Replacements in a nanobody against Altered inheritance rate of mitochondria protein 29

Target, Altered inheritance rate of mitochondria protein 29 from Orbiliaceae: MSSTSSDHNDSLKTATITVRVIKSFPYRTCKNLVVRGLDLTTITIGEFKARAVNDVKTLPGWKPYQNVELDSMKLYTKAHGTKTQNLIINLDRPDWMFDDDSKTLAEVGCEHETEVSFFNRTAYDEYLADPVNKWD

Starting nanobody, numbered sequentially along the chain: EVQLVESGGGLVQAGGSLRLSCAASGFTSKNPTMYWYRQAPGKEREWVAAIYSGGSSFYADSVKGRFTISRDNSKNTVYLQMNSLKPEDTAVYYCNVILFPSGGGYKEYWGQGTQVTVSS

Modelled complex:
Amino acid sequence: MSSTSSDHNDSLKTATITVRVIKSFPYRTCKNLVVRGLDLTTITIGEFKARAVNDVKTLPGWKPYQNVELDSMKLYTKAHGTKTQNLIINLDRPDWMFDDDSKTLAEVGCEHETEVSFFNRTAYDEYLADPVNKWD
Amino acid sequence: EVQLVESGGGLVQAGGSLRLSCAASGFTSKNPTMYWYRQAPGKEREWVAAIYSGGSSFYADSVKGRFTISRDNSKNTVYLQMNSLKPEDTAVYYCNVILFPSGGGYKEYWGQGTQVTVSS
């Protein structure tokens, strides 16, 4: 994390993050929320979760997601990372869970164009224990 | 216990200005993002403005250029400076914060609101 240059630091200060808001793991129901203009070096995970909840509550087209208790976020892809085979969420990277809301997005490895998943932790844990897809 | 108390509302003529305050207490070690919402009679509550702990802010399109949110972390207070007020700005204004406790879920905290009335 100490490899950021001053040119790279500029991209961290006006970054775009895609939030994959998950309604249902078995049905693979999710919708992308794009948040622009973020300073990843100052915004905390807790603040970013709050931003995503606010956007789901206030932006058009999000009513089907308003009844999900969105409380947990994990990295889905890094800007240069390998795609996961699971279309809804990485089941094989528990280390990508954001478990300290006081950390900044930069501290947990987010960069410009990083994708994260935002979901209900209880639903995630149930799916992880028995990953049954309704279409498989 | 998180508490949010709004003040500064009142009656003002169109074109006028008001400054709202939200005094906050009961947060843990970090200042959260603070939000302003408003609700006009018979309408759904709508988001107005927000300010991150680091001081950057963002606004609903309907208030951009007229409203400015700011914070004074030494007083745990957030302000909403409202200029060029219009009758359609008439509403109860609420401050709001969302926190994510370690036990899961999230909690929303709302103040009691402060009335702003803009006469034509």

All structures and outcomes here are computed predictions, and none has been confirmed by experiment.

Candidate 1. How does the G104V replacement alter the interaction between binder and target? Prediction: It leaves the interaction essentially unaltered. G104, in the binder's CDR3 loop, only grazes target D71, and valine does the same. The added hydrophobic side chain finds no new partner, and the starting nanobody remains the parent sequence.

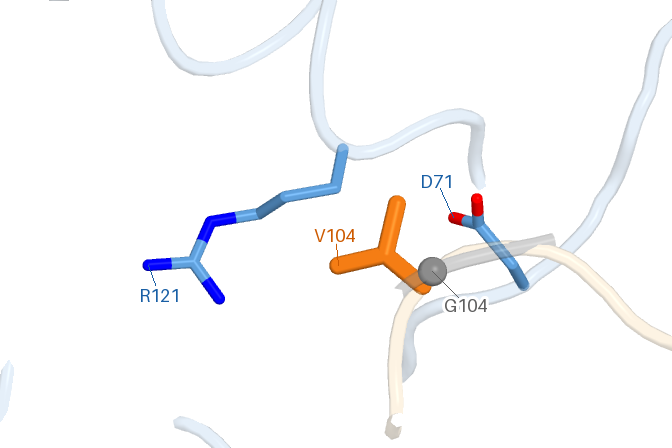
G104V beside target D71 and R121, with the old side chain in gray, the new one in orange and target residues in blue. Here and below, any dashes link polar atoms that lie close in one sampled model; a bond that most other predictions lack is treated as absent in the text.

Candidate 2. Is the Y52K variant predicted to be the better binder? Prediction: No, it is predicted to be far worse, and is dropped. In CDR2, Y52 rests against target I43 and hydrogen bonds to target R51. With lysine, the nanobody has no reliable placement on the target. Losing the ring and bringing a positive charge near R51 could both contribute.

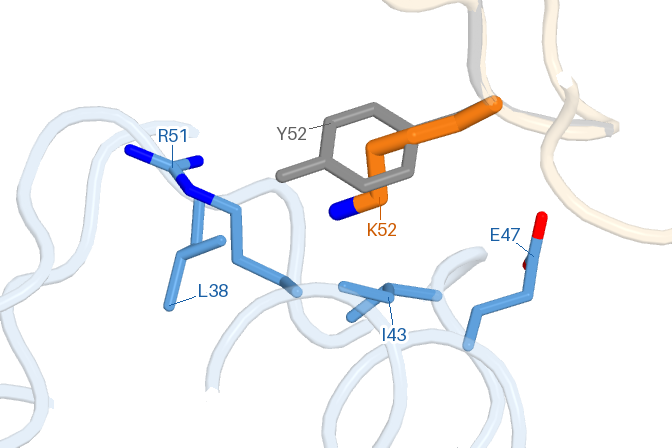
Y52K overlaid on the parent pose, with target L38, I43, E47 and R51.

Candidate 3. Is T33K expected to increase affinity for the target? Prediction: No; a large decrease is expected, so the parent sequence stays. T33, in CDR1, hydrogen bonds to target E47 through both backbone and side chain. Lysine might seem a natural partner for glutamate, yet the variant's binding mode is uncertain. The site probably suits a short hydroxyl-bearing residue better than a long charged one.

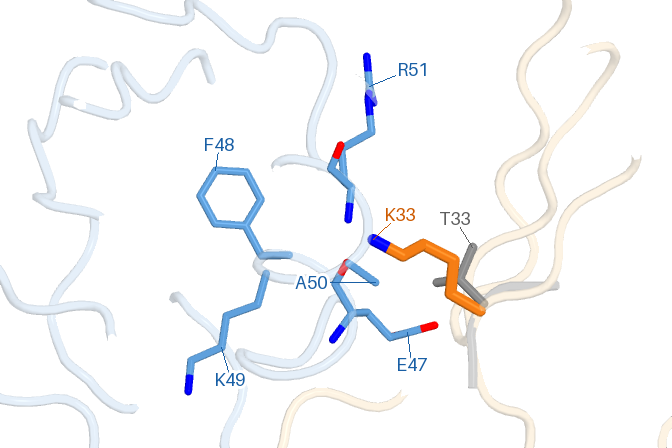
T33K overlaid on the parent pose, with target E47 through R51.

Candidate 4. What does G104R do to the interaction? Prediction: The modelled interaction is enhanced. Where glycine only brushed target D71, arginine reaches from CDR3 to form a salt bridge with target D125 and lie against target R121. This puts two positive charges close together, but the new contacts apparently outweigh the repulsion. Valine gained nothing here, which suggests that reach and charge matter. G104R joins the parent sequence.

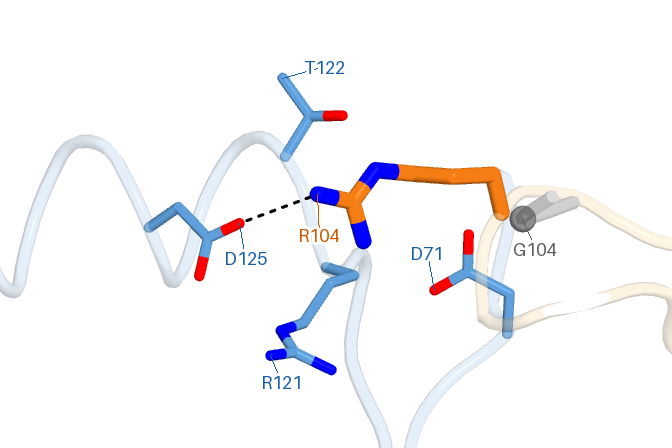
G104R with target D71, R121, T122 and D125.

Candidate 5. Is P32H/F58S predicted to bind better than the parent sequence? Prediction: No, it is predicted to bind much worse, and neither replacement is kept. In the parent, P32 of CDR1 just reaches target E47, while F58 of CDR2 lies against target R51. The variant yields no dependable complex. Serine lacks the flat face that a ring offers arginine, and removing proline may loosen CDR1, but these effects cannot be separated.

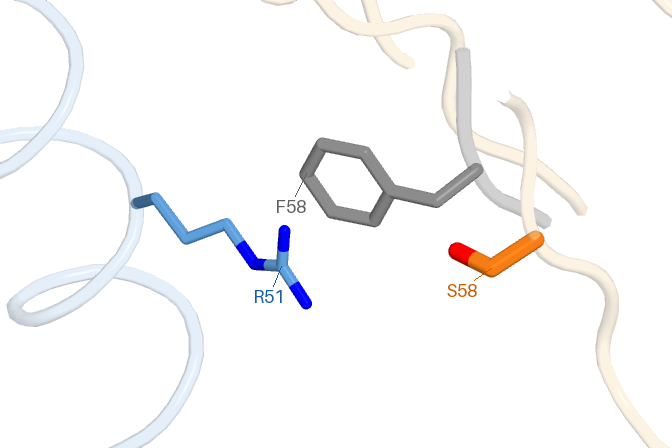
F58S with target R51.

Candidate 6. Is Y52W/G105K expected to raise affinity? Prediction: No; a steep fall is expected, and the pair is discarded. Binder Y52 now touches target I43 and E47 and hydrogen bonds to R51, while the backbone of G105, in CDR3, hydrogen bonds to target D71. The variant cannot be placed with confidence. Tryptophan is bulkier than tyrosine and lacks its hydroxyl, and lysine may disfavor a backbone shape that glycine allows. Either could be responsible.

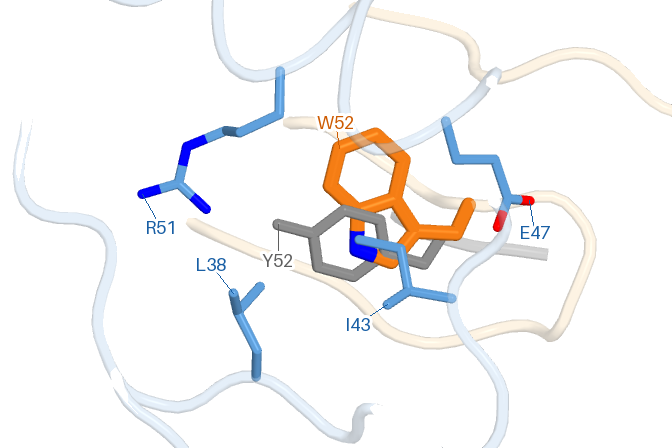
Y52W with target L38, I43, E47 and R51.

Candidate 7. How does T33V/R104G alter the interaction? Prediction: The computed interaction is greatly diminished, with no settled pose, and the parent sequence stands. R104G removes the side chain that pairs with target D125, but it merely restores the starting residue, and the starting nanobody has a defined interface. That points to T33V. Valine resembles threonine in shape, so the missing hydroxyl bond to target E47 is the likely cause.

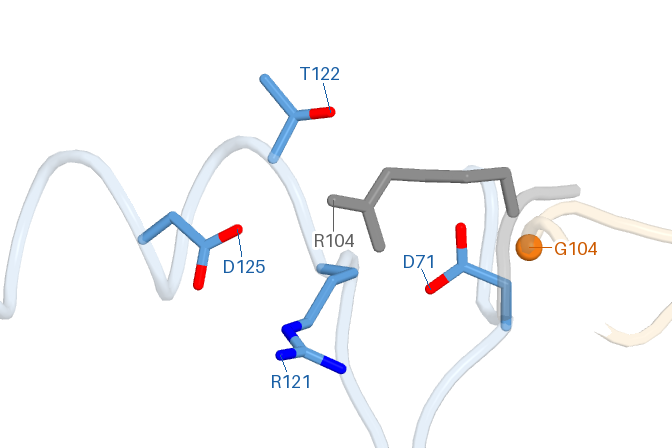
R104G with target D71, R121, T122 and D125.

Candidate 8. Is the T33N variant predicted to be the better binder? Prediction: No, it is predicted to be far worse, and T33 is retained. Asparagine can donate hydrogen bonds, yet the parent's CDR1 bonds to target E47 give way to an uncertain pose. Together with the lysine and valine results, this suggests that the position needs both threonine's compact size and its well-placed hydroxyl.

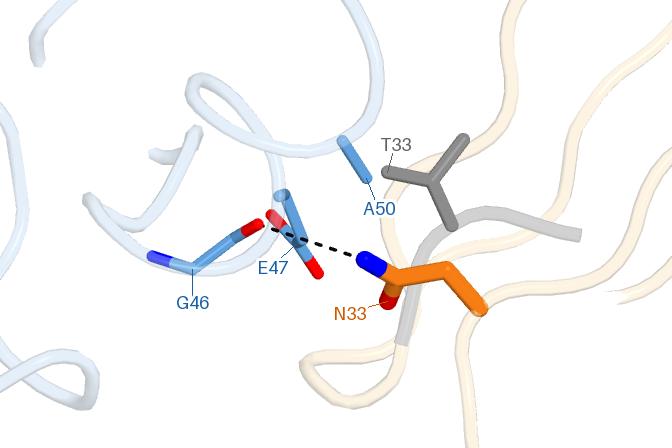
T33N with target G46, E47 and A50.

Candidate 9. Is Y52H expected to increase affinity? Prediction: No; a large decrease is expected, so Y52 stays. Tyrosine spans target I43, E47 and R51, whereas the histidine variant has no trustworthy docking geometry. Histidine is aromatic and polar, but it may be too short to put a hydrogen bond acceptor within reach of R51.

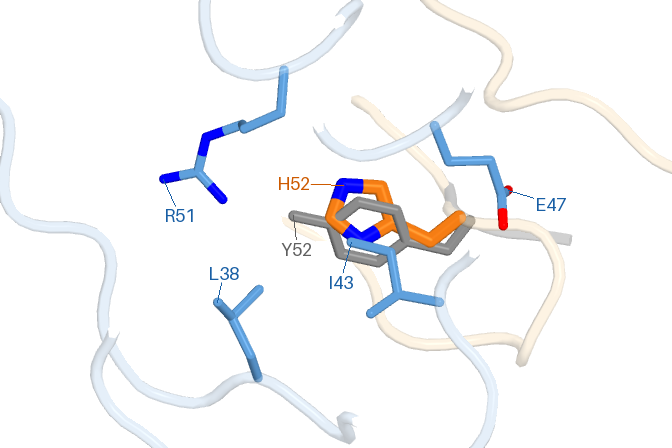
Y52H overlaid on the parent pose, with target L38, I43, E47 and R51.

Candidate 10. What effect does Y52I/G54Q have on the interaction? Prediction: The modelled interaction is sharply diminished, and the parent sequence is unchanged. Both positions lie in CDR2, where G54 has no lasting contact with the target. The variant's placement is unresolved. Isoleucine is hydrophobic but cannot supply tyrosine's hydrogen bond to target R51. This fits the other results at position 52, although losing glycine's flexibility may also matter.

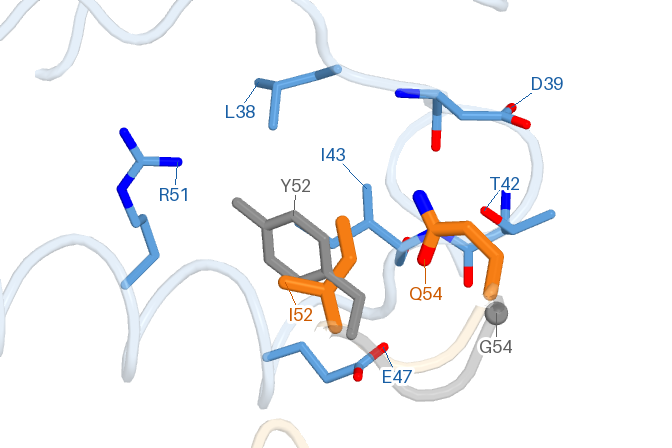
Y52I/G54Q overlaid on the parent pose, with target residues including T42, I43, E47 and R51.

Candidate 11. Is Y52K/I98R predicted to be the better binder? Prediction: No, it is predicted to be much worse, and is set aside. I98, in CDR3, sits against target A50 and V53, a nonpolar patch that seems ill suited to arginine. No clear binding mode emerges for the variant. However, Y52K had that effect alone in candidate 2, so the cost of I98R is unknown.

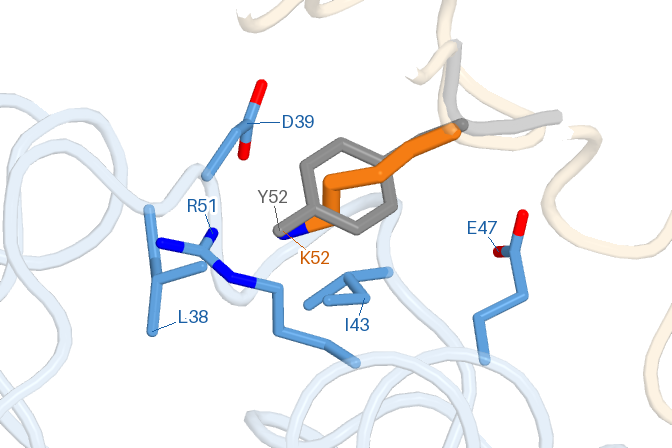
Y52K overlaid on the parent pose, with target L38, D39, I43, E47 and R51.

Candidate 12. Is P32K/Y35A expected to raise affinity? Prediction: No; a large drop is expected, and neither replacement goes forward. In CDR1, P32 grazes target E47, while Y35 hydrogen bonds to the backbone of target A50 and R51 and leans on N54. The variant has no reliable pose. Alanine cannot make tyrosine's contacts, but both candidates that replace P32 fare badly, so a change in loop shape is also plausible.

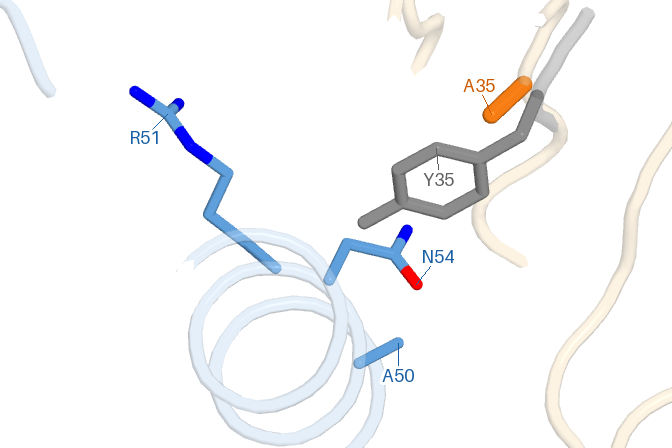
Y35A with target A50, R51 and N54.

Candidate 13. How does F58Y/E108F alter the interaction? Prediction: The computed interaction is enhanced. In CDR2, Y58 lies against target R51 as phenylalanine did. In CDR3, position 108 trades a salt bridge with target K57 for packing against V53 and K57. Binder Y106 also gains packing and a hydrogen bond with K57, while binder Y35 loses its bond to the R51 backbone. Covering valine and lysine's hydrocarbon stem may be worth more than the ion pair, though neither replacement is tested alone. Both enter the parent sequence.

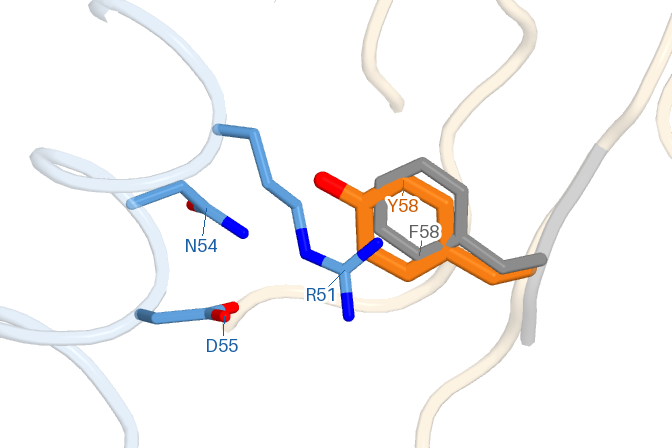
F58Y with target R51, N54 and D55.

Candidate 14. Is Y35W/R104S predicted to be the better binder? Prediction: No, it is predicted to be comparable, and the parent sequence is kept. W35 loses tyrosine's hydrogen bond to the target A50 backbone but covers A50, R51 and N54. S104 gives up arginine's contacts with target R121, T122 and D125 and only skims D71. Elsewhere, binder Y58 gains a hydrogen bond to target R51, and binder Y106 meets target L70. The gains and losses may cancel.

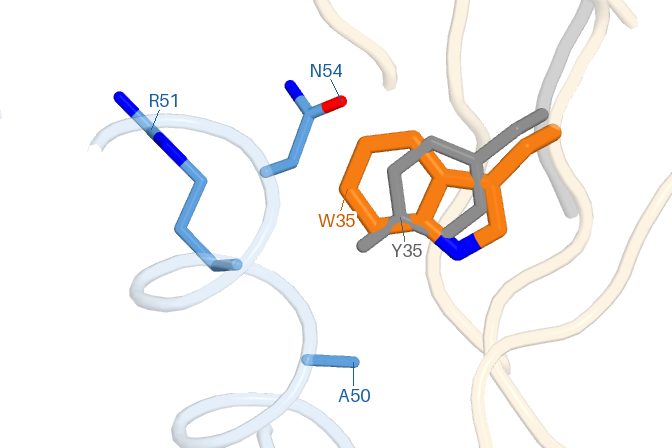
Y35W with target A50, R51 and N54.

Candidate 15. Is S53D expected to increase affinity? Prediction: No; a large decrease is expected, and S53 stays. This CDR2 serine hydrogen bonds to target E47 through its backbone and side chain, and with aspartate the complex is poorly defined. The replacement swaps a hydrogen bond donor for a negative charge beside glutamate, which probably repels it.

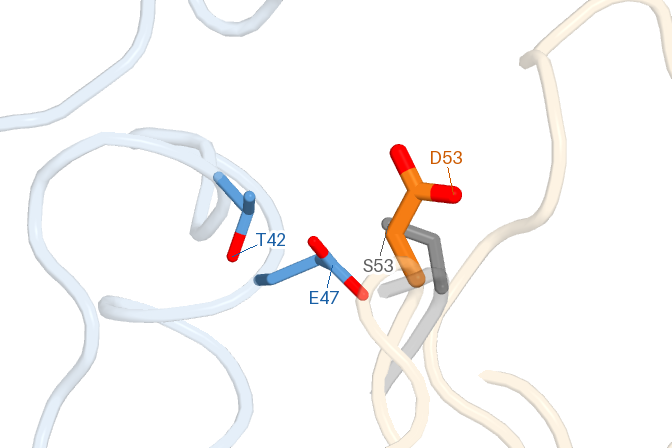
S53D overlaid on the parent pose, with target T42 and E47.

The best design overall is candidate 13, which carries F58Y/G104R/E108F. Its interface is modelled with confidence, and it is predicted to bind far better than the starting nanobody.

Final sequence: EVQLVESGGGLVQAGGSLRLSCAASGFTSKNPTMYWYRQAPGKEREWVAAIYSGGSSYYADSVKGRFTISRDNSKNTVYLQMNSLKPEDTAVYYCNVILFPSGRGYKFYWGQGTQVTVSS

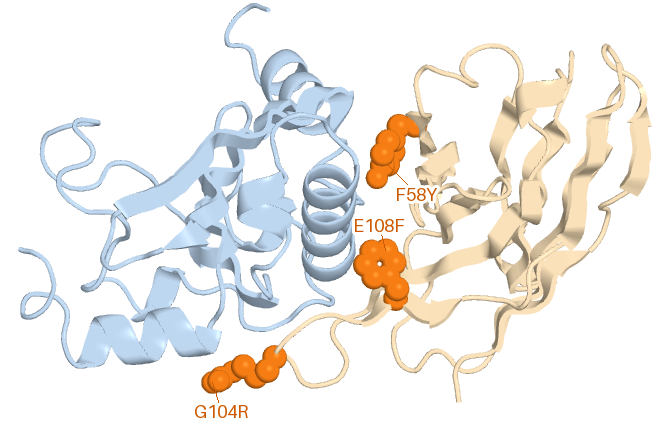
The whole final complex, with the target in pale blue, the binder in pale orange and the F58Y/G104R/E108F side chains as orange spheres.

For this target, the predictions favor small hydroxyl-bearing residues, binder T33 and S53, around target E47. They also favor tyrosine at binder position 52, against target I43 and R51. Every candidate that changes one of these three fares far worse, so even similar side chains are best avoided there, as are lysine at 33 or 52 and aspartate at 53. The case for keeping binder P32, G54, I98 and G105, and rings at 35 and 58, is weaker because it rests on paired replacements.

In CDR3, the predictions favor a long, positive side chain at 104 that reaches target D125. They also favor F108 in combination with Y58 in CDR2. In that design, the rings of binder F100, Y106 and F108 cover the target helix around V53, while the hydrogen bonds to target E47 stay intact.